User: What is the target, and where does the binder sit on it?

Advisor: It is a lipocalin-like domain-containing protein from Dysgonomonas, possibly one domain of the full protein. The site covers the edge and face of a beta sheet, along with a neighboring helix and loops. All structures and binding outcomes here are computed, not measured.

User: This is the target sequence: MAFSIGLFMLSCDGDENPPTSTIEGHWIYTATKVDISVTDPALKAKVEEYIKQNVISEHTSYEFKNDKTYYYYLNFADPLKGKYKMQDKDYATLDDSRGLKKVICEDPLIYVQSDLKSQIAKDLKISENKIIEATITEVFEKGLKPSN

And this is the starting minibinder, the first parent: LRRLRRLLRALRRFLRENLERYSLERLARLVVELVRRFFRENEGVEEVEVRVSVEVVEGDDEVIVYTSISITRTDGSRIYFYFPFLRFPRRRRQ

Backbone model:
């Protein structure tokens, strides 16, 4: 009876059904997918090396809270704090100093995606139109003891 | 993303079921075969080349499997998959 009790206890005016709560909790990094396509084969190795050296991180996690804030943990540094907005049941956007990222929720995983074309173009000092695709998807799984 | 989720699940299941059955070297080779079969059987993958690298690191309390996959498609685009922390507890029994 959690659904009925939850709605009643919330007493939110104008609220739709409570979210099914697929994003809240602590999420531990598990995998990365990178999609790369460039117009010039001579650039391919350079772009790939840039991503390998500068983009992929292995000791990361996210903590999403019910107050629409989140923390991004990288190694043992102080966490990055941001705000998220659910765009629908399974889709959110993140807003912090790293720029805009998309979250796709697909229990028991979340996928955090971002477009790297501008970053790569800037850092490698090349025209952005030489990069057809540069998408990173980071995969996170729910921690053993999520903090709701 | 469906393909990535299925591959991750298949790798974890395989490793969970077989970690104690094989030497680490053999386990690594079997993971390579699993990954290659996965992409071959996952119809419509237009790849020219699939490179798979697997490293298995043994610690006192766990085994860590590092898997990286590089796929080059017929249009020259590249996809990378990195699974650097497939961790499995290992009980060292006397």
């Amino acid at each position: 009876m959690a659904f009925s009790i939850g709605l009643f206890m919330l007493s939110c005016d104008g609220d739709e059904n409570p979210p099914t709560s697929t994003i809240e909790g602590h999420w531990i990094y598990t995998a990365t997918k990178v999609d790369i396509s460039v117009t010039d084969p001579a650039l391919k190795a350079k772009v790939e090396e840039y991503i390998k050296q500068n983009v992929i991180s292995e000791h990361t996690s996210y903590e999403f809270k019910n107050d629409k804030t989140y923390y991004y943990y990288l190694n043992f540094a102080d966490p990055l704090k941001g705000k998220y907005k659910m765009q629908d049941k399974d889709y959110a956007t993140l807003d912090d100093s790293r720029g805009l990222k998309k979250v796709i929720c697909e229990d028991p995983l979340i996928y955090v995606q971002s477009d790297l074309k501008s970053q790569i173009a800037k850092d490698l000092k090349i025209s952005e139109n030489k990069i057809i695709e540069a998408t990173i998807t980071e995969v996170f799984e729910k921690g053993l003891k999520p903090s709701n | 993303l469906r393909r990535l989720r299925r591959l991750l699940r298949a790798l974890r299941r395989f490793l969970r079921e077989n970690l104690e059955r094989y030497s680490l070297e053999r386990l690594a080779r079997l993971v390579v075969e699993l990954v290659r079969r996965f992409f071959r059987e996952n119809e419509g993958v237009e790849e020219v080349e699939v490179r798979v690298s697997v490293e298995v690191v043994e610690g006192d309390d766990e085994v860590i499997v590092y898997t990286s996959i590089s796929i080059t498609r017929t249009d020259g685009s590249r996809i990378y998959f990195y699974f650097p922390f497939l961790r499995f507890p290992r009980r060292r029994r006397q």

How do they fit together?

Advisor: The binder's third strand pairs with the target's sheet, with binder Arg78, Tyr80 and Tyr82 making backbone hydrogen bonds to target Ile36, Val34 and Thr32. Its first helix lies across the sheet's face, near target Lys33, Val139 and Glu141.

User: In the first trial, what does R78T do on the binder's third strand?

Advisor: Predicted binding is improved. Arg78 forms a salt bridge with target Glu48, but also brings its positive charge close to target Lys44. Thr78 gives up the salt bridge, keeps the backbone pairing with Ile36 and hydrogen bonds to Lys44. Replacing a repulsion with a hydrogen bond probably helps, and threonine is well suited to strands. R78T joins the parent.

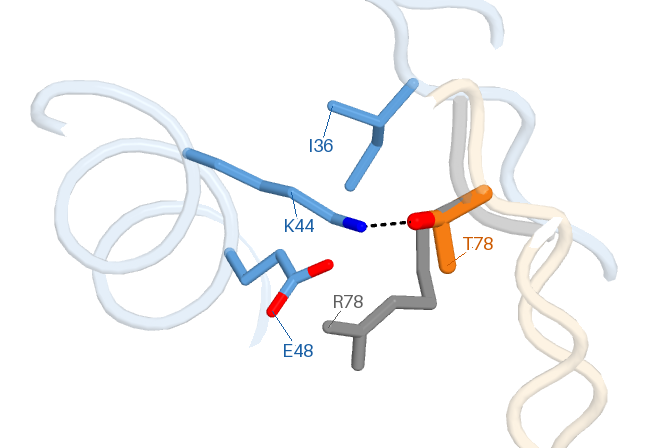
R78T near target Ile36, Lys44 and Glu48, with the old side chain in gray, the new one in orange and target residues in blue. Dashes in these pictures mark polar contacts in a single prediction; the text counts only contacts that most of the models share.

User: What about L4F/L8F, in the first helix?

Advisor: The pair gives weaker predicted binding. Binder Phe4 adds target Ala31 to the leucine's contacts with Lys33 and Val139, while Phe8 touches Glu141 as well as Thr30. However, hydrogen bonds from binder Arg12 to target Thr30 and from binder Gly76 to target Lys44 disappear. The larger rings may disturb how the binder sits, though neither can be blamed individually. Both leucines stay.

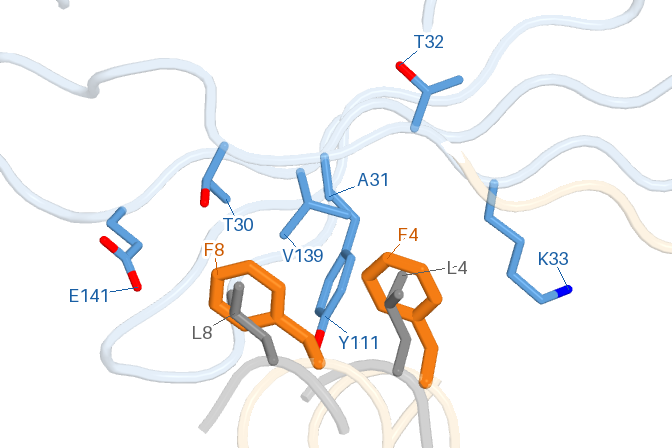
L4F/L8F with target Thr30, Ala31, Lys33, Val139 and Glu141.

User: How does F85Y, further along the third strand, fare?

Advisor: Predicted binding is reduced. Phe85 rests against target Tyr29, Thr30, Glu58 and His59. Tyr85 keeps the latter two and gains backbone hydrogen bonds with Ser57 and His59, but the whole binder shifts. Binder Arg5 gains a salt bridge to target Glu141 and leaves Leu109, while binder Leu4 loses Lys33 and Val139. The lost helix packing may outweigh the new bonds. The parent is kept.

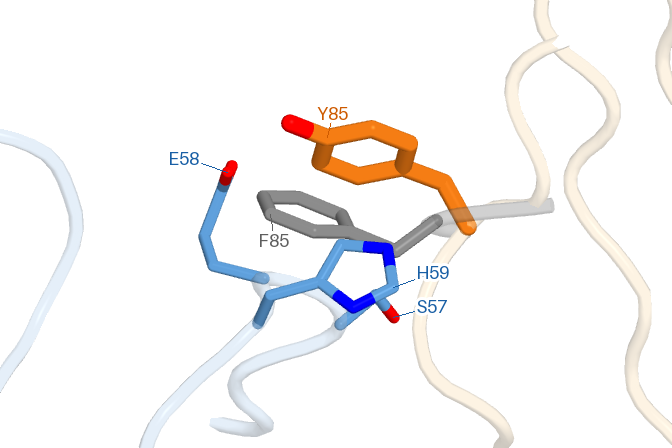
F85Y near target Ser57, Glu58 and His59, with the old binder overlaid on the new pose.

User: What happens with L4A in the first helix?

Advisor: Predicted binding is weaker. Binder Leu4 lies against target Lys33 and Val139, whereas alanine makes no lasting contact, and binder Phe85 also loses target Thr30. This suggests that position 4 needs enough nonpolar reach to cover the valine and the hydrocarbon part of the lysine. Leu4 is retained.

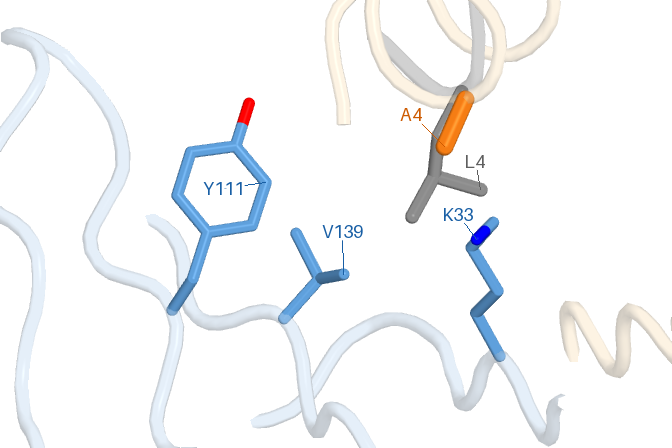
L4A with target Lys33, Tyr111 and Val139.

User: And Y80F/Y82L, on the third strand?

Advisor: Together they reduce predicted binding. Both keep their backbone pairing, and Phe80 extends its packing from target Val34 to Ile36, Glu48 and Lys52. Leu82 finds contacts with target Tyr29, Thr32 and Val55, but gives up the tyrosine's packing on Ile56 and Glu58 and its hydrogen bond to Glu58. Binder Leu4 and Pro84 also lose contacts. Losing Tyr82 is a plausible cause, but this trial cannot separate the substitutions. Neither is kept.

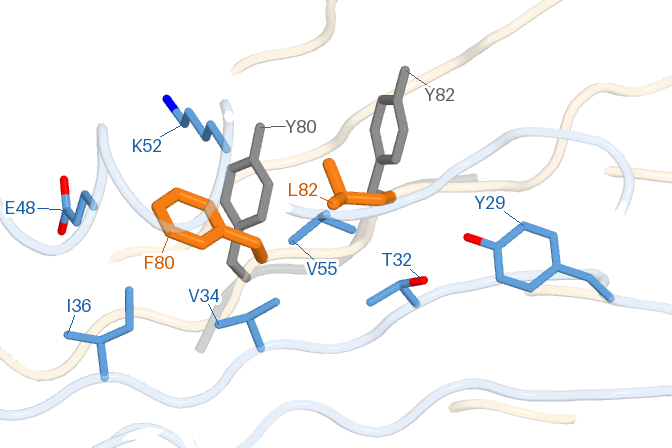
Y80F/Y82L among target Tyr29, Thr32, Val34, Ile36, Glu48, Lys52 and Val55.

User: What does V54L/F85Y do, in the first and third strands?

Advisor: This combination has stronger predicted binding. Binder position 54 makes no steady target contact as either valine or leucine, and Tyr85 keeps only His59 of the phenylalanine's partners. Elsewhere, binder Leu1 gains packing on target Ile104 and a backbone hydrogen bond to Tyr111, which binder Leu4 now touches too.

Since F85Y alone weakens predicted binding in the same parent, V54L makes the difference when Tyr85 is present. It may act through the binder's internal packing, but the contacts do not show how. Both substitutions are carried forward.

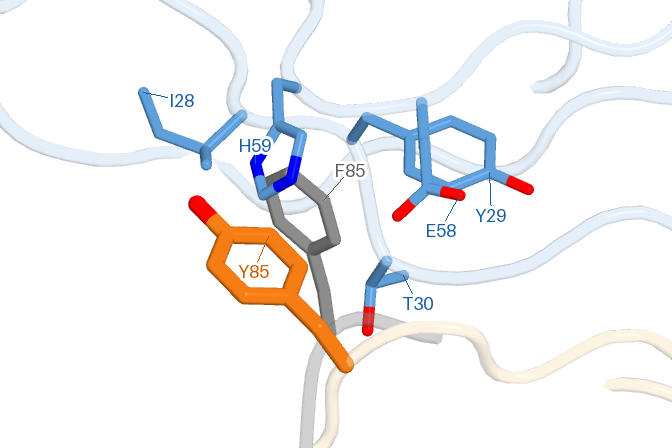
F85Y near target Tyr29, Thr30, Glu58 and His59.

User: What about Y80I in the third strand?

Advisor: Predicted binding is essentially unchanged. In this parent, Tyr80 packs against target Ile36 and Glu48 and hydrogen bonds to Glu48. Ile80 keeps only the Glu48 packing and the backbone pairing with Val34. Binder Leu8 loses some packing, while Tyr82 and Tyr85 gain contacts. The ring and hydroxyl seem dispensable here, but with no gain, Tyr80 stays.

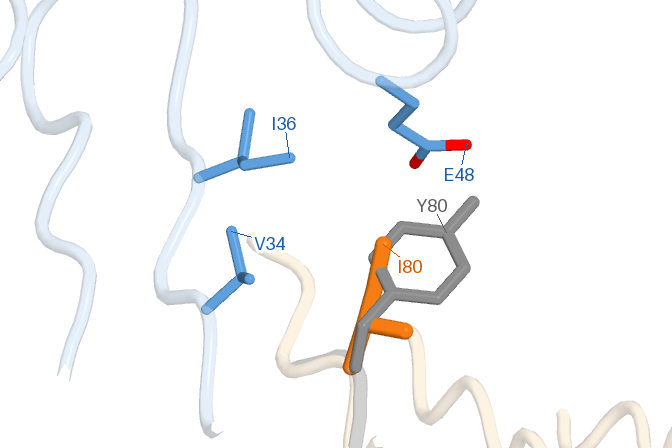
Y80I beside target Val34, Ile36 and Glu48.

User: And Y80H?

Advisor: It leaves predicted binding about the same. His80 hydrogen bonds to target Glu48 and pairs with Val34, but lacks the tyrosine's packing. Binder Arg5 gains a salt bridge to target Glu106, while Leu8 loses target Ala31 and Val139. Isoleucine and histidine share the backbone pairing, which may matter more than the side chain. The parent stands.

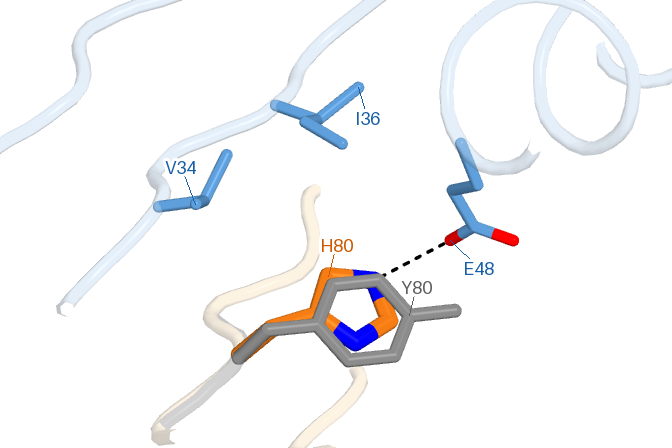
Y80H beside target Val34, Ile36 and Glu48.

User: How does L1N/S70T do, at the binder's N-terminus and in its second strand?

Advisor: The pair improves predicted binding. Asn1 loses the leucine's contact with target Ile104 but keeps the packing and backbone hydrogen bond with Tyr111. Thr70 just grazes target Lys52, where serine has no steady contact. Binder Thr78 gains a hydrogen bond to target Glu48, and binder Tyr80 gains packing on Val34 and Lys52. Threonine may steady the binder's sheet, and asparagine may suit an exposed chain end, but the credit cannot be divided. Both enter the parent.

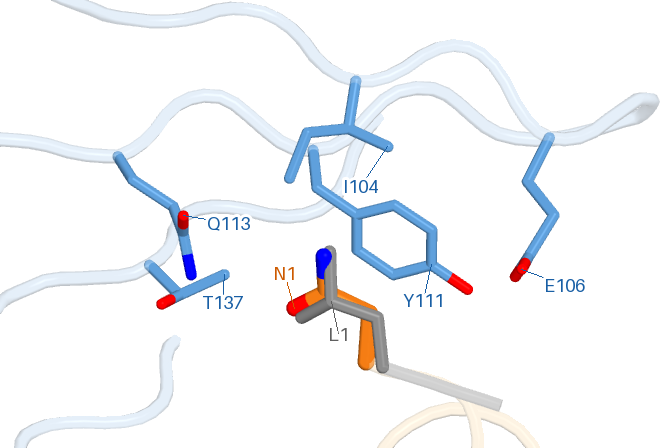
L1N near target Ile104, Glu106 and Tyr111.

User: What comes of Y80F/F81Q in the third strand?

Advisor: Predicted binding is much weaker. Tyr80 pairs with target Val34 and packs against Val34, Lys52 and Ile56, but Phe80 has no stable contact. Gln81 takes over the Val34 pairing in place of Phe81's packing on Lys33. The binder moves, losing hydrogen bonds from Thr78 to target Ile36 and Glu48 and from Asn1 to target Tyr111.

The strand appears to slip out of register. Phe80 keeps its pairing in Y80F/Y82L, which casts suspicion on F81Q without isolating it. Both are discarded.

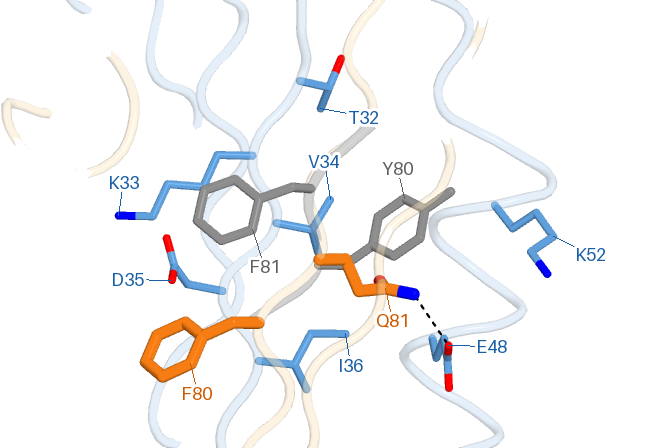
Y80F/F81Q with target Lys33, Val34, Ile36, Glu48 and Lys52.

User: What does the reversion Y85F do in this parent?

Advisor: Predicted binding is about level. Here Tyr85 packs against target Tyr29, Glu58 and His59, and hydrogen bonds to His59 and the Glu58 backbone. Phe85 holds none of these, and binder Tyr80 loses its packing on target Val34. Those contacts apparently contribute little overall. Tyr85 remains.

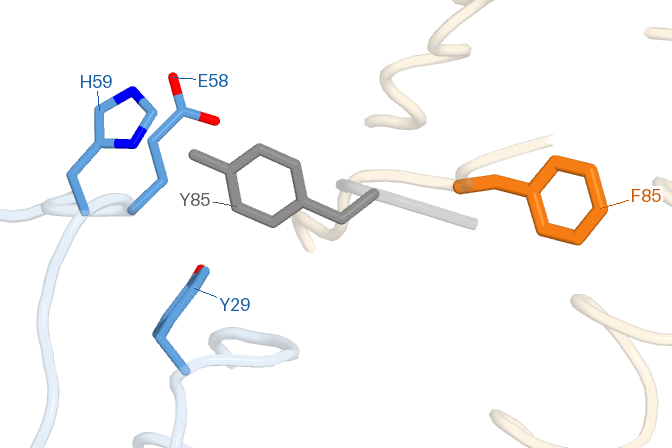
Y85F near target Tyr29, Glu58 and His59.

User: And F81Y, on the same strand?

Advisor: The predicted binding is effectively unchanged. Either ring lies against target Lys33, and the added hydroxyl finds no target partner. An aromatic face resting on the lysine's hydrocarbon chain is probably what counts. The parent keeps Phe81.

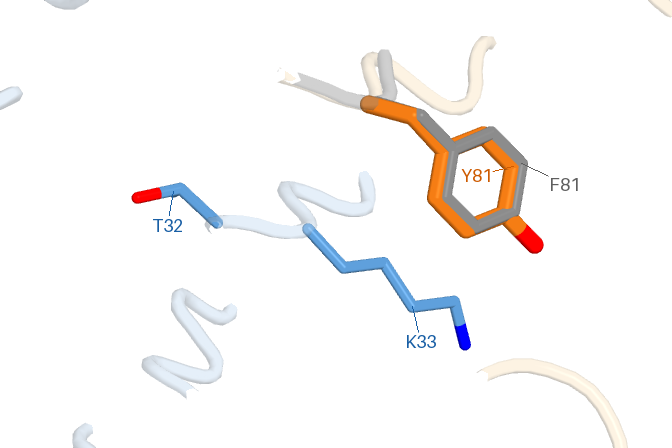
F81Y beside target Thr32 and Lys33.

User: What about N1L/I79F, at the N-terminus and in the third strand?

Advisor: Predicted binding is greatly reduced. Leu1 regains target Ile104 and still touches Tyr111, but lacks the backbone hydrogen bond. Phe79 packs against target Asp35 instead of Lys33, and binder Tyr85 loses its hydrogen bond to the Glu58 backbone. Earlier parents accommodate Leu1, so a bulky ring beside the aspartate is the likelier problem, although that is an inference from a double substitution. Neither is adopted.

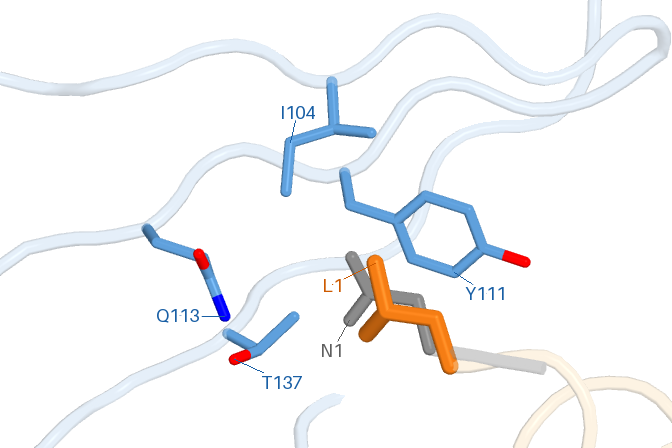
N1L near target Ile104 and Tyr111.

User: How does R5I fare in the first helix?

Advisor: Predicted binding stays about the same. Arg5 forms a salt bridge with target Glu106, hydrogen bonds to the Asp107 backbone and touches Leu109. Ile5 instead packs against Leu109 and Tyr111, while binder Asn1 and Gly76 each lose a hydrogen bond. Nonpolar packing may offset the lost polar contacts. Arg5 stays.

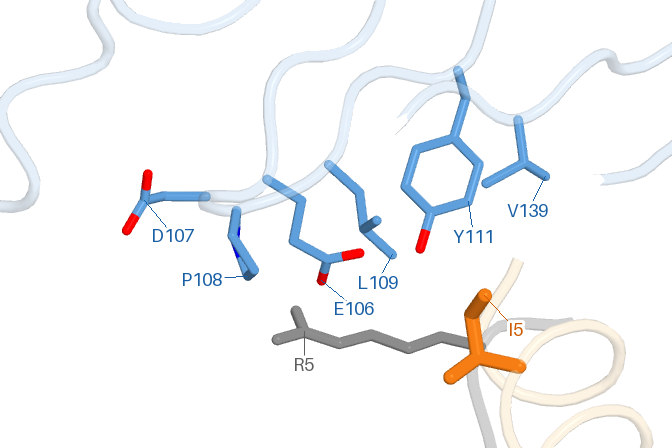
R5I with target Glu106, Asp107, Leu109 and Tyr111.

User: What happens with Y85A in the third strand?

Advisor: It leaves predicted binding essentially unchanged. Alanine loses all of the tyrosine's contacts with target Tyr29, Glu58 and His59, and binder Leu4 and Tyr80 each lose some packing. Taken with Y85F, this suggests that the current parent depends little on side chain 85. The substitution is not kept.

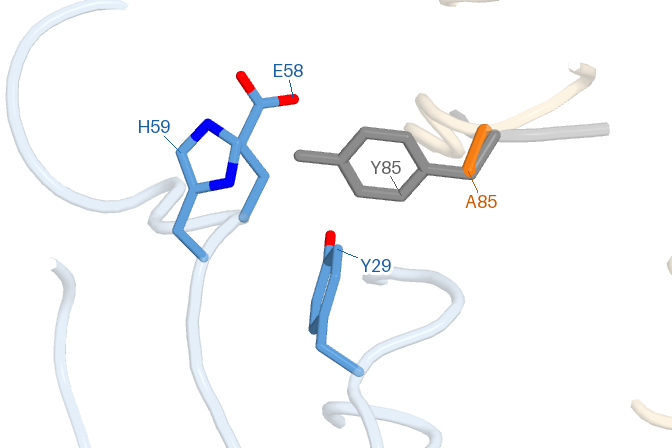
Y85A near target Tyr29, Glu58 and His59.

User: And I79T, earlier in that strand?

Advisor: There is no clear change in predicted binding. Like isoleucine, Thr79 is beta-branched and packs against target Lys33. It adds a hydrogen bond to target Asp35, but binder Thr78 loses its bond to Glu48, so the two effects may cancel. Ile79 is retained.

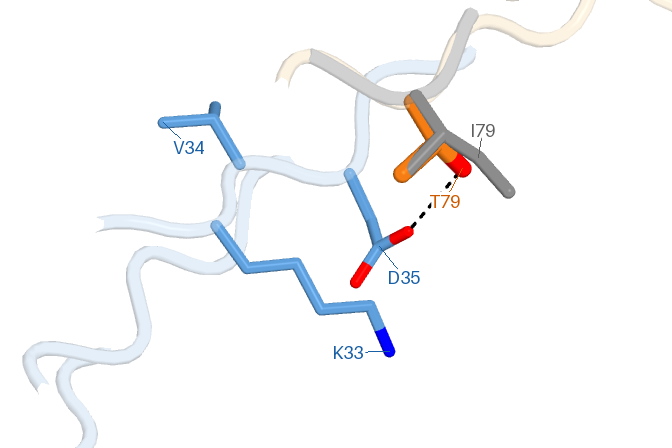
I79T with target Lys33, Val34 and Asp35.

User: What does R3A do in the first helix?

Advisor: Predicted binding is much as before. Binder Arg3 places a positive charge near target Lys33, and alanine removes it without making a contact of its own. Unlike at position 78, no hydrogen bond replaces the repulsion, which may be mild here anyway. The parent keeps Arg3.

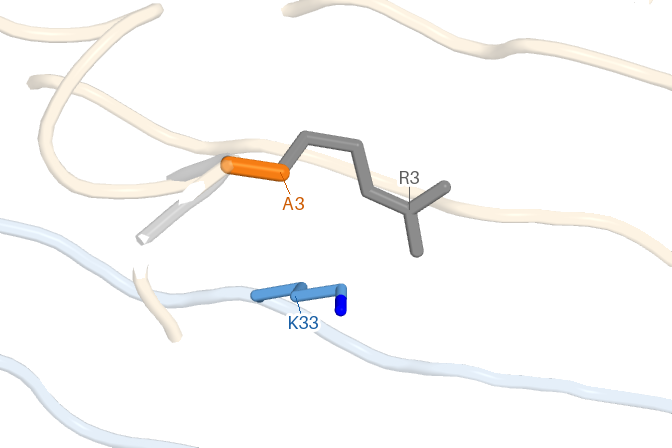
R3A near target Lys33.

User: How does F83Y fare in the third strand?

Advisor: Predicted binding is stronger. Phe83 rests on target Ala31, whereas Tyr83 rests on Thr30. Binder Phe81 picks up Ala31, and binder Tyr66 gains packing on target Glu58. Meanwhile, Tyr85 loses its Glu58 contacts and Tyr80 its packing on Val34. The new hydroxyl shows no hydrogen bond to the target, so the gain may come from the rearranged packing. F83Y is carried forward.

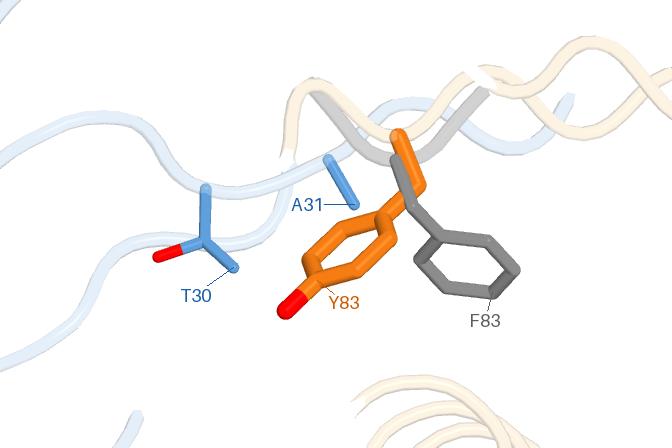
F83Y beside target Thr30 and Ala31.

User: Which design is best overall?

Advisor: The one carrying L1N/V54L/S70T/R78T/F83Y/F85Y. Its predicted binding is much stronger than the starting design's, and its interface is modeled with confidence.

Its sequence is: NRRLRRLLRALRRFLRENLERYSLERLARLVVELVRRFFRENEGVEEVEVRVSLEVVEGDDEVIVYTSITITRTDGSTIYFYYPYLRFPRRRRQ

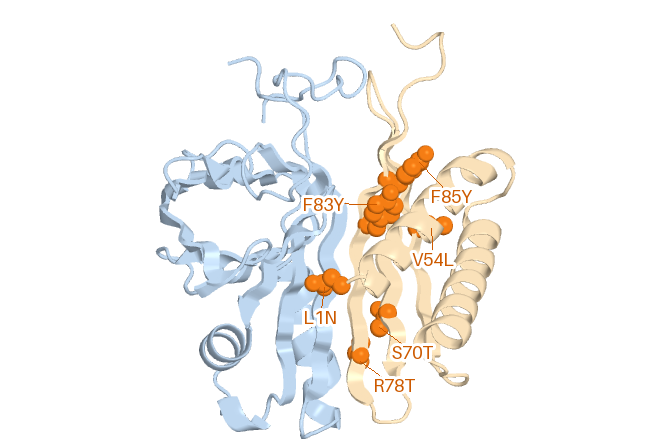
The final complex, with the target in pale blue, the binder in pale orange and side chains that differ from the start as orange spheres.

User: So what does this target want from a binder?

Advisor: The predictions favor a strand held in register, with binder positions 78, 80 and 82 pairing with target Ile36, Val34 and Thr32. They prefer threonine to arginine at 78, beside target Lys44 and Glu48, and tyrosine to phenylalanine at 83. The best design also has an aromatic ring at 81 over target Lys33 and Tyr82 reaching target Ile56 and Glu58. Position 79 accepts isoleucine or threonine, and 80 accepts tyrosine, isoleucine or histidine.

In the helix, the predictions favor leucines at 4 and 8, covering the sheet around target Val139, while positions 3 and 5 are more forgiving. Asn1 with Thr70, and Leu54 with Tyr85, are supported as pairs, although side chain 85 matters little once the others are in place.

They disfavor shrinking Leu4 to alanine, enlarging both helix leucines to phenylalanine, and introducing Tyr85 without Leu54. Y80F/Y82L is also best avoided, and the largest predicted losses come from Y80F/F81Q and N1L/I79F, both of which alter a residue that packs against target Lys33.